Redesigning a minibinder against a class III aminotransferase

The binder covered a patch of helices and adjoining loops on a class III aminotransferase from Oceanospirillales, a surface mixing hydrophobic, polar and charged side chains. All structures were models, and every effect on binding was predicted from them rather than measured.

Target sequence: MTVDPTLPPALIIVAPNGARRGRDDHGRLPLSPDDMAECAALCQEAGAAMIHMHARDDEGRHSLDPDLNRRFIDRVKDTVGDNLIIQMTTEAVGQYTPAQQMASVRKVIPDAVSLAIAELLPVSEGEGKSMQGDRDIQGVGEFLAWVSESGILPQYILYDVHDVQRYHQLKMSGFIPSTGHHLLFVIGRRGQGSPADLATMLAAHCDDTPWAVCGFGALEYPVCMGALAMGGDVRVGFENNLLLNHGDTAPDNAALVQQVAGIARQLNRPILNALEARHRLLK

Starting binder: GGNPGVEWLSPEEILTDEQAEELRELAKEAVEKNPGYKYILVEVDLKDKDGEPIGQVILAKTEEPDTYKAVIDMENGNSYLAQIKL

The predicted pose of the binder on its target:
């Protein structure tokens, strides 16, 4: 800590591909393990300490296949070593059940994993009570405990104020381990929202658990600026947004990382490297 | 800081007295069907005092006998934390 009152060091996360975009959306969107490794190296040089990646099959489709995810992880690791925390996605995309999400993580044993509570613990809806998710509540609780005990860094994905409140209640119940994780606040999903939604979610965030924000499209830059100003972390990348702050298509994911690294520097926030980020988050 | 904290409730703060008692009976049945489980799903067909349907209840066993923490997930997206003694 410096003598000056400064904001804590910032974690910059890159999400370079997501589940839905392909080369028709951007020619430099990474789809292969080689593409991802090249992207990871450039983003690490630009200031990222963590990469949130989606493995893609030979047809470019999002996949939770453990062997494919291991292949992507190993290829990125071979290129960046320990200079980037590699976070595996578990995004369901309306296709994978909680049991399939958990089974993939148990086989891969990644350094970090993103987990949407709403996907792992879906709530029954409507008169039909169609159960699309895993009804094995005990198994989910055992999984979350196992993630914590295995030294895997989870990031819980929260889409609105209800998700934030529910996260805190699950944590207070003991269902979610109380420490050793990070949060992601997602702003502007489905094309709606404003930077003010970050303030609404933060008002519901009732402890000092570390958090990041991401924003869709034109919201990415302003919500990340707001998060950095308030001592939070940021995620940028082609999963959520293809545009620079002035509206031009970013040439690559590293350009989006450079933008938010620039904001952090203007705020006199040091930018975490991967070693420092591990120490902060894996206590 | 100034963020709202998590509030502990009794079931009767969320449900009518009659429905809170029904929740306790359903919870007791779920616990009996799942011996040794730390976390138990309780499927309910209940509504809160405002008539909003409950989607599910997740029980977490505590150190005290027959005392559970309950996360009550509403279909509308709200949720509550309550303590239930069975």
């Amino acid at each position: 800590m410096t003598v000056d009152p400064t904001l804590p060091p910032a974690l910059i996360i890159v999400a370079p591909n997501g589940a839905r975009r392909g080369r028709d959306d951007h020619g430099r969107l990474p789809l292969s393990p080689d593409d991802m490794a090249e992207c990871a190296a450039l983003c690490q040089e630009a200031g990222a300490a963590m990469i949130h990646m989606h493995a893609r099959d030979d047809e470019g489709r999002h996949s939770l296949d453990p062997d494919l995810n291991r292949r992507f992880i190993d290829r990125v690791k071979d290129t960046v070593g320990d200079n980037l925390i590699i976070q595996m996605t578990t995004e369901a995309v309306g296709q994978y059940t909680p049991a399939q999400q958990m089974a993939s993580v148990r086989k891969v044993i990644p350094d970090a994993v993103s987990l949407a509570i709403a996907e792992l613990l879906p709530v029954s809806e409507g008169e039909g009570k169609s159960m699309q998710g895993d009804r094995d509540i005990q198994g989910v609780g055992e999984f979350l405990a196992w993630v914590s005990e295995s030294g895997i860094l989870p990031q819980y994905i929260l889409y609105d104020v209800h998700d934030v409140q529910r996260y805190h209640q699950l944590k207070m119940s003991g269902f979610i381990p109380s420490t050793g994780h990070h949060l992601l606040f997602v702003i502007g999903r489905r094309g709606q929202g404003s930077p003010a939604d970050l303030a609404t979610m933060l008002a519901a965030h009732c402890d000092d658990t570390p958090w990041a924000v991401c924003g869709f499209g034109a919201l990415e830059y302003p919500v990340c600026m707001g998060a950095l100003a308030m001592g939070g972390d940021v995620r940028v990348g082609f999963e959520n947004n293809l545009l620079l702050n002035h509206g031009d298509t970013a040439p690559d994911n590293a350009a989006l990382v450079q933008q938010v690294a620039g904001i952090a520097r203007q705020l006199n926030r040091p930018i975490l490297n991967a070693l420092e980020a591990r120490h902060r988050l894996l206590k | 800081g100034g963020n709202p904290g998590v509030e502990w409730l009794s079931p009767e703060e969320i449900l009518t007295d009659e429905q809170a008692e029904e929740l306790r009976e359903l919870a007791k049945e779920a616990v009996e069907k799942n011996p040794g489980y730390k976390y138990i799903l309780v499927e309910v067909d209940l509504k809160d005092k405002d008539g909003e349907p409950i989607g599910q209840v997740i029980l977490a066993k505590t150190e005290e006998p027959d005392t559970y923490k309950a996360v009550i997930d509403m279909e509308n997206g709200n949720s509550y934390l309550a303590q239930i003694k069975l």

Each variant was made from the best design so far, called the parent. Residues numbered up to 86 below belong to the binder, and those above 120 to the target.

Variant 1. Lys38Gly/Leu41Val/Tyr80Leu altered three contact residues. The backbones of Lys38 and Tyr80 had hydrogen-bonded to target Gln138 and Gln169, respectively, while Leu41 lay against Arg135 and Ile137. Predicted affinity fell sharply. No reliable binding mode emerged, and no single mutation could be blamed.

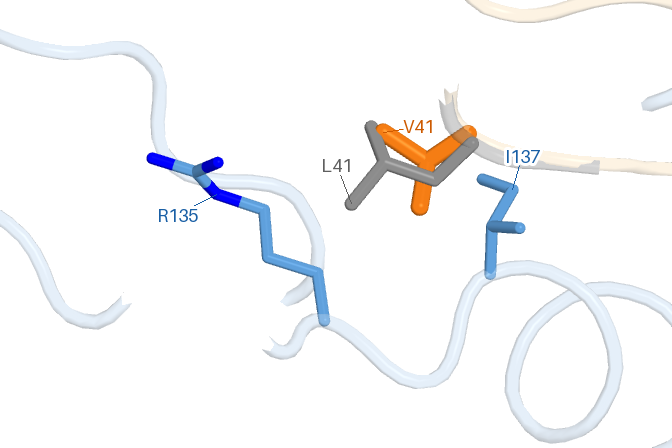
Leu41Val beside Arg135 and Ile137, with the old side chain gray, the new one orange and target residues blue. Only one of the repeated predictions is pictured each time, with dashes for its possible hydrogen bonds; the description keeps to bonds found in a majority of the models.

Variant 2. Val6Ala/Tyr39Arg/Glu75Lys/Ser79Glu replaced residues touching target His168 and Met172 (Val6), Ile137, Gln138, Gly141 and Phe175 (Tyr39), Glu125 (Glu75) and Gln169 (Ser79). It scored far below the parent and could not be placed with confidence. Putting a charge on the largely nonpolar site of Tyr39 was one plausible cause.

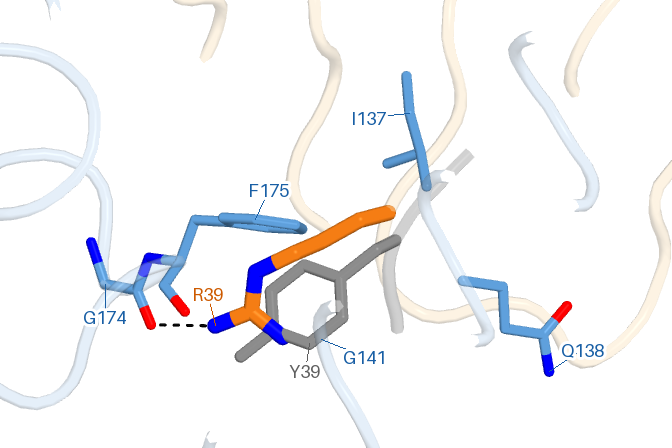
Tyr39Arg with target Ile137, Gln138, Gly141, Gly174 and Phe175.

Variant 3. Leu41Ala shortened the first-strand side chain resting on target Arg135 and Ile137. Computed binding went down steeply. Alanine reached only Ile137, and binder Tyr39 lost its own contact with that residue, suggesting that leucine had supported the surrounding packing.

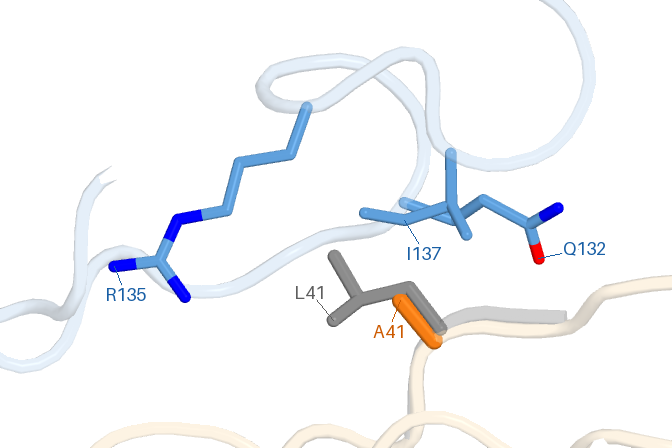
Leu41Ala near target Gln132, Arg135 and Ile137.

Variant 4. Met74Leu changed a third-strand residue that only grazed target Val123. Predicted affinity rose, and this became the parent. Leucine made the same marginal contact, while Tyr80 lost its backbone hydrogen bond to Gln169, so the contacts did not explain the gain.

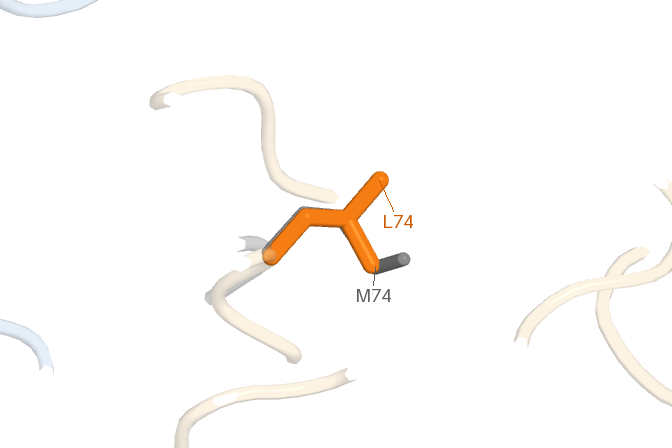
Met74Leu, with no target residue close enough to be drawn.

Variant 5. Leu41Glu put an acid in place of the leucine lying on target Arg135 and Ile137. It was predicted to be highly damaging. Glutamate touched Gln132 and Ile137 and formed a salt bridge with Arg135, but binder Glu43 lost its bridge to that arginine. One ion pair had apparently just replaced another, at the cost of a hydrophobic side chain.

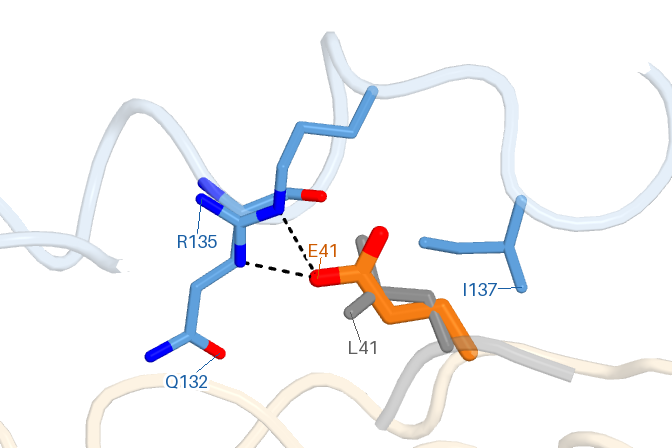
Leu41Glu with target Gln132, Arg135 and Ile137.

Variant 6. Gln56Tyr replaced a second-strand glutamine that hydrogen-bonded to target Arg135 and the backbone of Pro122. The variant was a much poorer predicted binder. Its position on the target was uncertain, perhaps because this parent could not accommodate the ring.

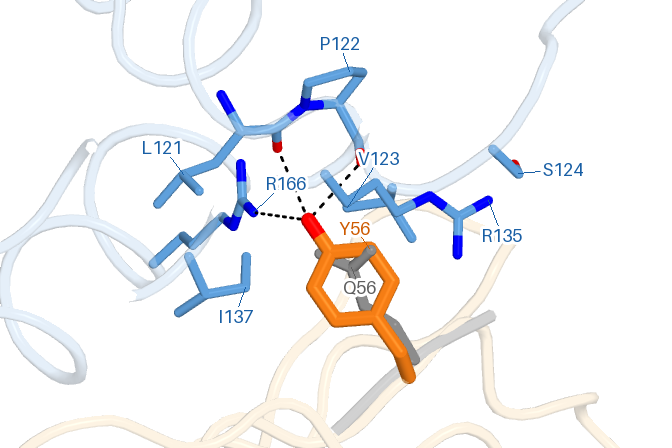
Gln56Tyr among target residues including Pro122, Arg135 and Arg166.

Variant 7. Ala60Leu/Leu74Met/Leu81Gln enlarged the alanine against target Ser173, restored methionine near Val123, and made polar the leucine covering Gln169 and Met172. Computed binding dropped heavily, leaving no dependable model of the complex. Crowding at 60 or lost hydrophobic contact at 81 may have added to the cost of undoing Met74Leu.

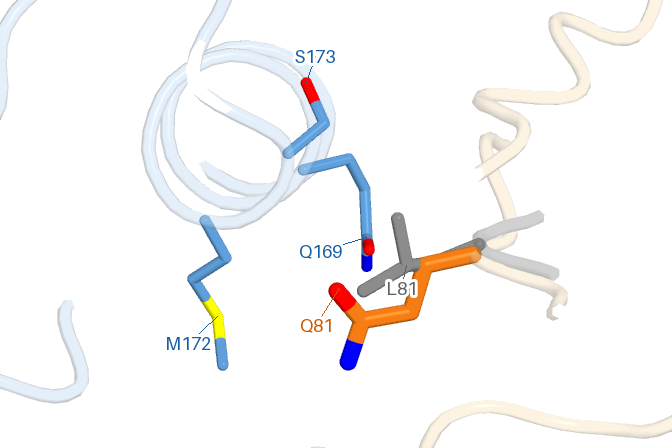
Leu81Gln beside target Gln169, Met172 and Ser173.

Variant 8. In Asn3Ser/Gly5Asp/Gly55Ser/Lys69Ile, Asn3 had touched target Cys206, Gly5 had no steady partner, and Gly55 skimmed Val123, Ser124, Lys129 and Arg135. Lys69 had contacted Ser173 and hydrogen-bonded to the Met172 backbone. The combination scored far below the parent. Without a trustworthy binding mode, the cause remained unresolved.

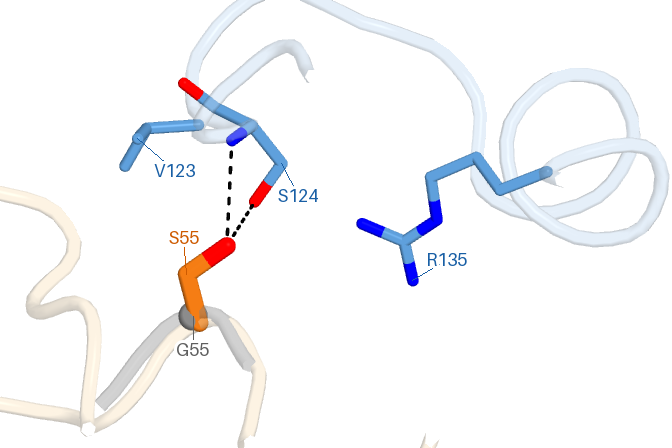
Gly55Ser near target Val123, Ser124 and Arg135.

Variant 9. Ile58Leu moved the branch point of a second-strand side chain nestled against target Ile137 and Phe175. Predicted affinity fell a long way, and the binder found no convincing position. Since the two residues are isomers, shape probably mattered here, along with isoleucine's preference for strands.

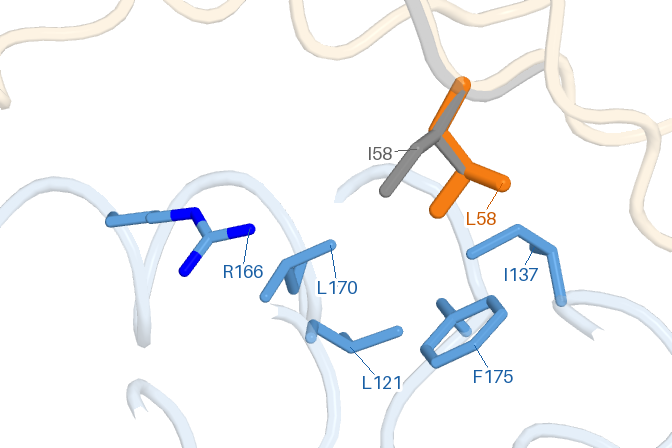
Ile58Leu laid onto the parent's pose, with target Leu121, Ile137, Arg166, Leu170 and Phe175.

Variant 10. Gly55Gln added a side chain where the binder passed lightly over target Val123, Ser124, Lys129 and Arg135. The mutation was predicted to be severely damaging, and no credible complex resulted. As serine had also appeared in a losing variant, the site may need glycine's small size or backbone freedom.

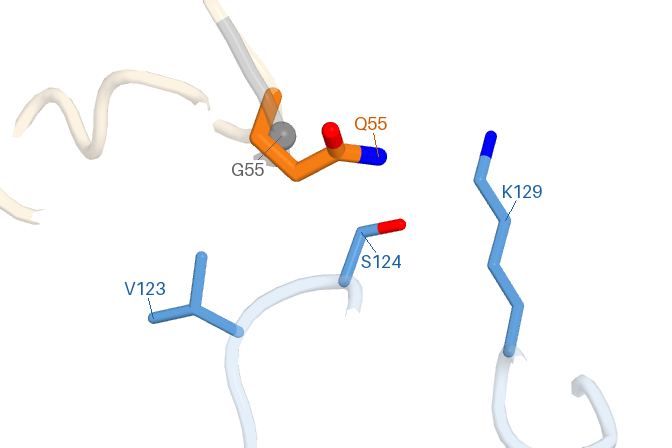
Gly55Gln with target Val123, Ser124 and Lys129.

Variant 11. Tyr39Phe/Gln56Tyr/Asn78Gly removed the hydroxyl bonded to the target Gly174 backbone, replaced the glutamine bonded to Pro122 and Arg135, and trimmed an asparagine that brushed His162 and Gln165. Computed binding went up, and all three mutations were carried forward. Phe39 lay on Ile137, Gly141, Gly174 and Phe175 and kept its backbone bond to Gln138. Tyr56 rested on Pro122, and the Gly78 backbone bonded to His162. Gln56Tyr had scored poorly alone, so one or both companions evidently accommodated or outweighed it.

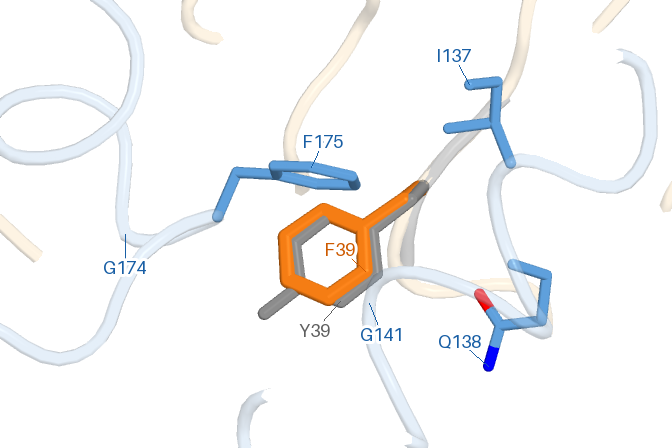
Tyr39Phe with target Ile137, Gln138, Gly141, Gly174 and Phe175.

Variant 12. Asn34Tyr/Tyr37Lys/Ile58Met/Lys69Thr changed one residue with no steady contact and three that touched target Gln138, Ile137 and Ser173, respectively. This was a far poorer predicted binder. Met58 reached Ile137, Leu170 and Phe175, but the binder shifted, Thr69 lacked lysine's hydrogen bond to Met172, and Lys38 lost its backbone bond to Gln138. The extra hydrophobic contact seemingly did not repay these losses.

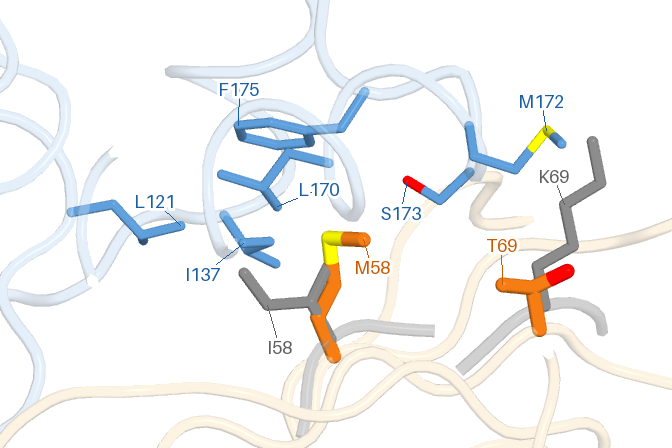
Ile58Met and Lys69Thr with target residues including Ile137, Leu170, Met172, Ser173 and Phe175.

Variant 13. Leu41Glu was made in the newer parent, where leucine touched target Pro122 as well as Arg135 and Ile137. Predicted affinity fell sharply. Glutamate again paired with Arg135 at the expense of Glu43, while Phe39 lost contact with Ile137 and Tyr56 with Pro122. Exchanging salt bridges appeared insufficient to offset the disturbed packing.

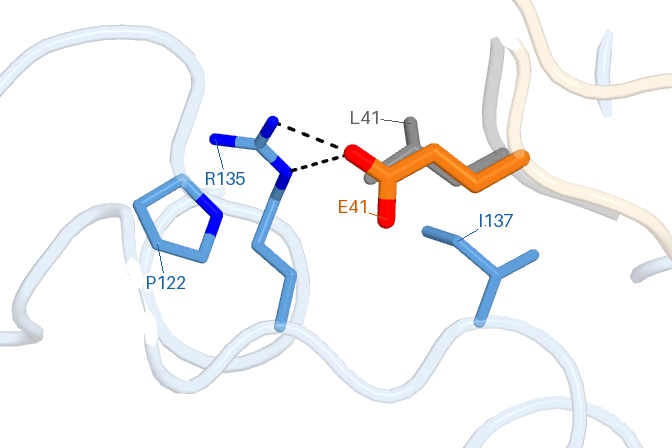
Leu41Glu beside target Pro122, Arg135 and Ile137.

Variant 14. Tyr37Asn/Leu41Glu/Ala60Ser/Asp73Phe combined the same leucine replacement with changes at residues touching target Gln138 (Tyr37) and Ser173 (Ala60). Asp73 had held a salt bridge to Arg166 and a hydrogen bond to His162. The set was predicted to be advantageous and became the parent. The binder shifted, with Phe73 lying against Leu121, Val123, Arg166 and Leu170, and Ser60 bonding to the Ser173 backbone. Asn37 still touched Gln138, Glu41 paired with Arg135, and Val6 gained His168, Met172 and Cys206. Burial of the new ring plausibly helped, although no variant isolated it.

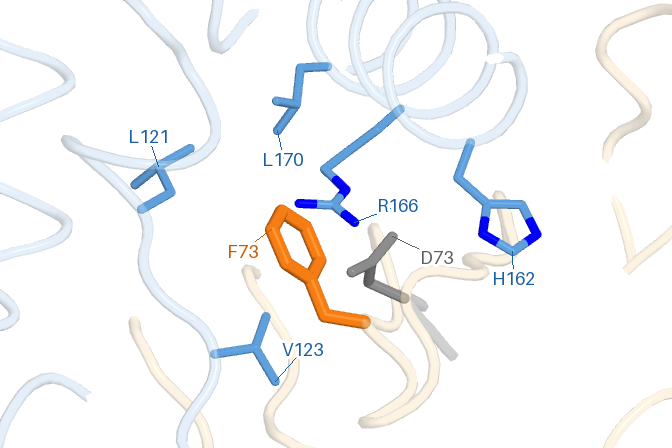
Asp73Phe with target Leu121, Val123, His162, Arg166 and Leu170.

Variant 15. Glu41Lys/Glu43Lys/Tyr80Phe reversed the charges of Glu41, paired with target Arg135, and Glu43, now without a steady partner. It also removed the hydroxyl of Tyr80, which grazed Gln169. The variant scored below the parent. Lys43 gained a salt bridge to Asp134, but Lys41 kept only its Ile137 contact, and Tyr56 lost Arg135 and Ile137. Repulsion between Lys41 and Arg135 may have contributed.

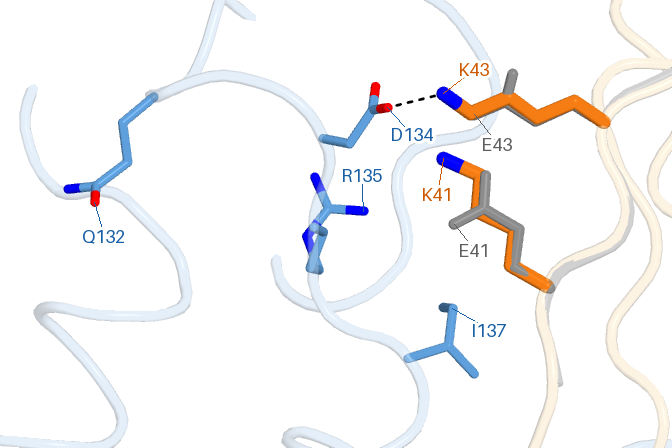
Glu41Lys and Glu43Lys near target Gln132, Asp134, Arg135 and Ile137.

Variant 16. Trp8Tyr/Ile58Phe/Gly78His altered residues lying on target Met172 (Trp8), on Leu121, Ile137 and Phe175 (Ile58), and just within reach of His162 (Gly78). Computed binding went down greatly. Tyr8 bonded to the Met172 backbone and His78 met His162, but the binder moved and Phe58 retained only Ile137. The ring probably fitted less well than isoleucine.

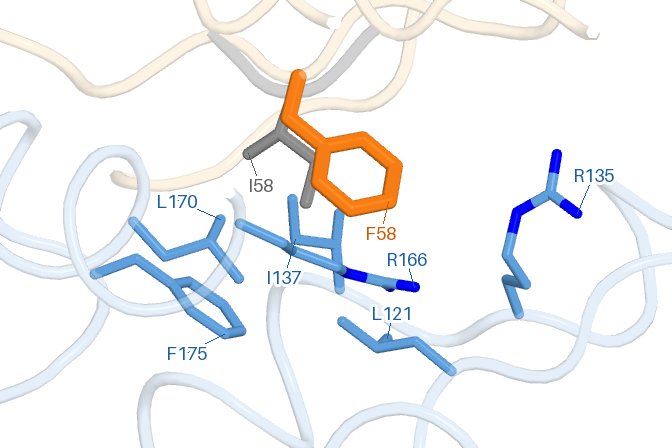
Ile58Phe among target residues including Leu121, Ile137, Leu170 and Phe175.

Variant 14 was the best design overall, with a confidently modelled interface and predicted binding far above that of the start. It carried Tyr37Asn/Tyr39Phe/Leu41Glu/Gln56Tyr/Ala60Ser/Asp73Phe/Met74Leu/Asn78Gly.

Final binder: GGNPGVEWLSPEEILTDEQAEELRELAKEAVEKNPGNKFIEVEVDLKDKDGEPIGYVILSKTEEPDTYKAVIFLENGGSYLAQIKL

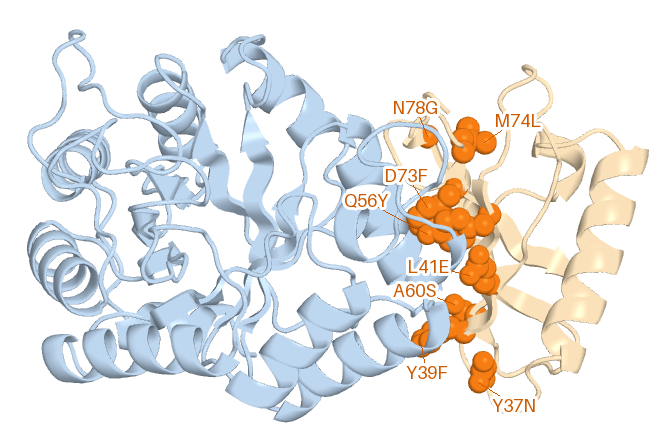
The final complex, with the target pale blue, the binder pale orange and side chains that differ from the start as orange spheres.

The predictions favored hydrophobic coverage of target Leu121, Val123, Ile137, Leu170 and Phe175, using aromatic rings at binder positions 39, 56 and 73 around isoleucine at 58. Val6, Trp8 and Leu81 covered Met172. Hydrogen bonds ran from the backbones of 38 and 39 to Gln138, from Ser60 to Ser173, and from Ser79 to Gln169. Leucine was preferred to methionine at 74. Glu41, paired with Arg135, and Tyr56 were favored only alongside other mutations, and position 41 otherwise did best with leucine. The predictions argued against replacing Ile58, adding a side chain at 55 or shrinking 41 and, less directly, against positive charge at 39 or 41.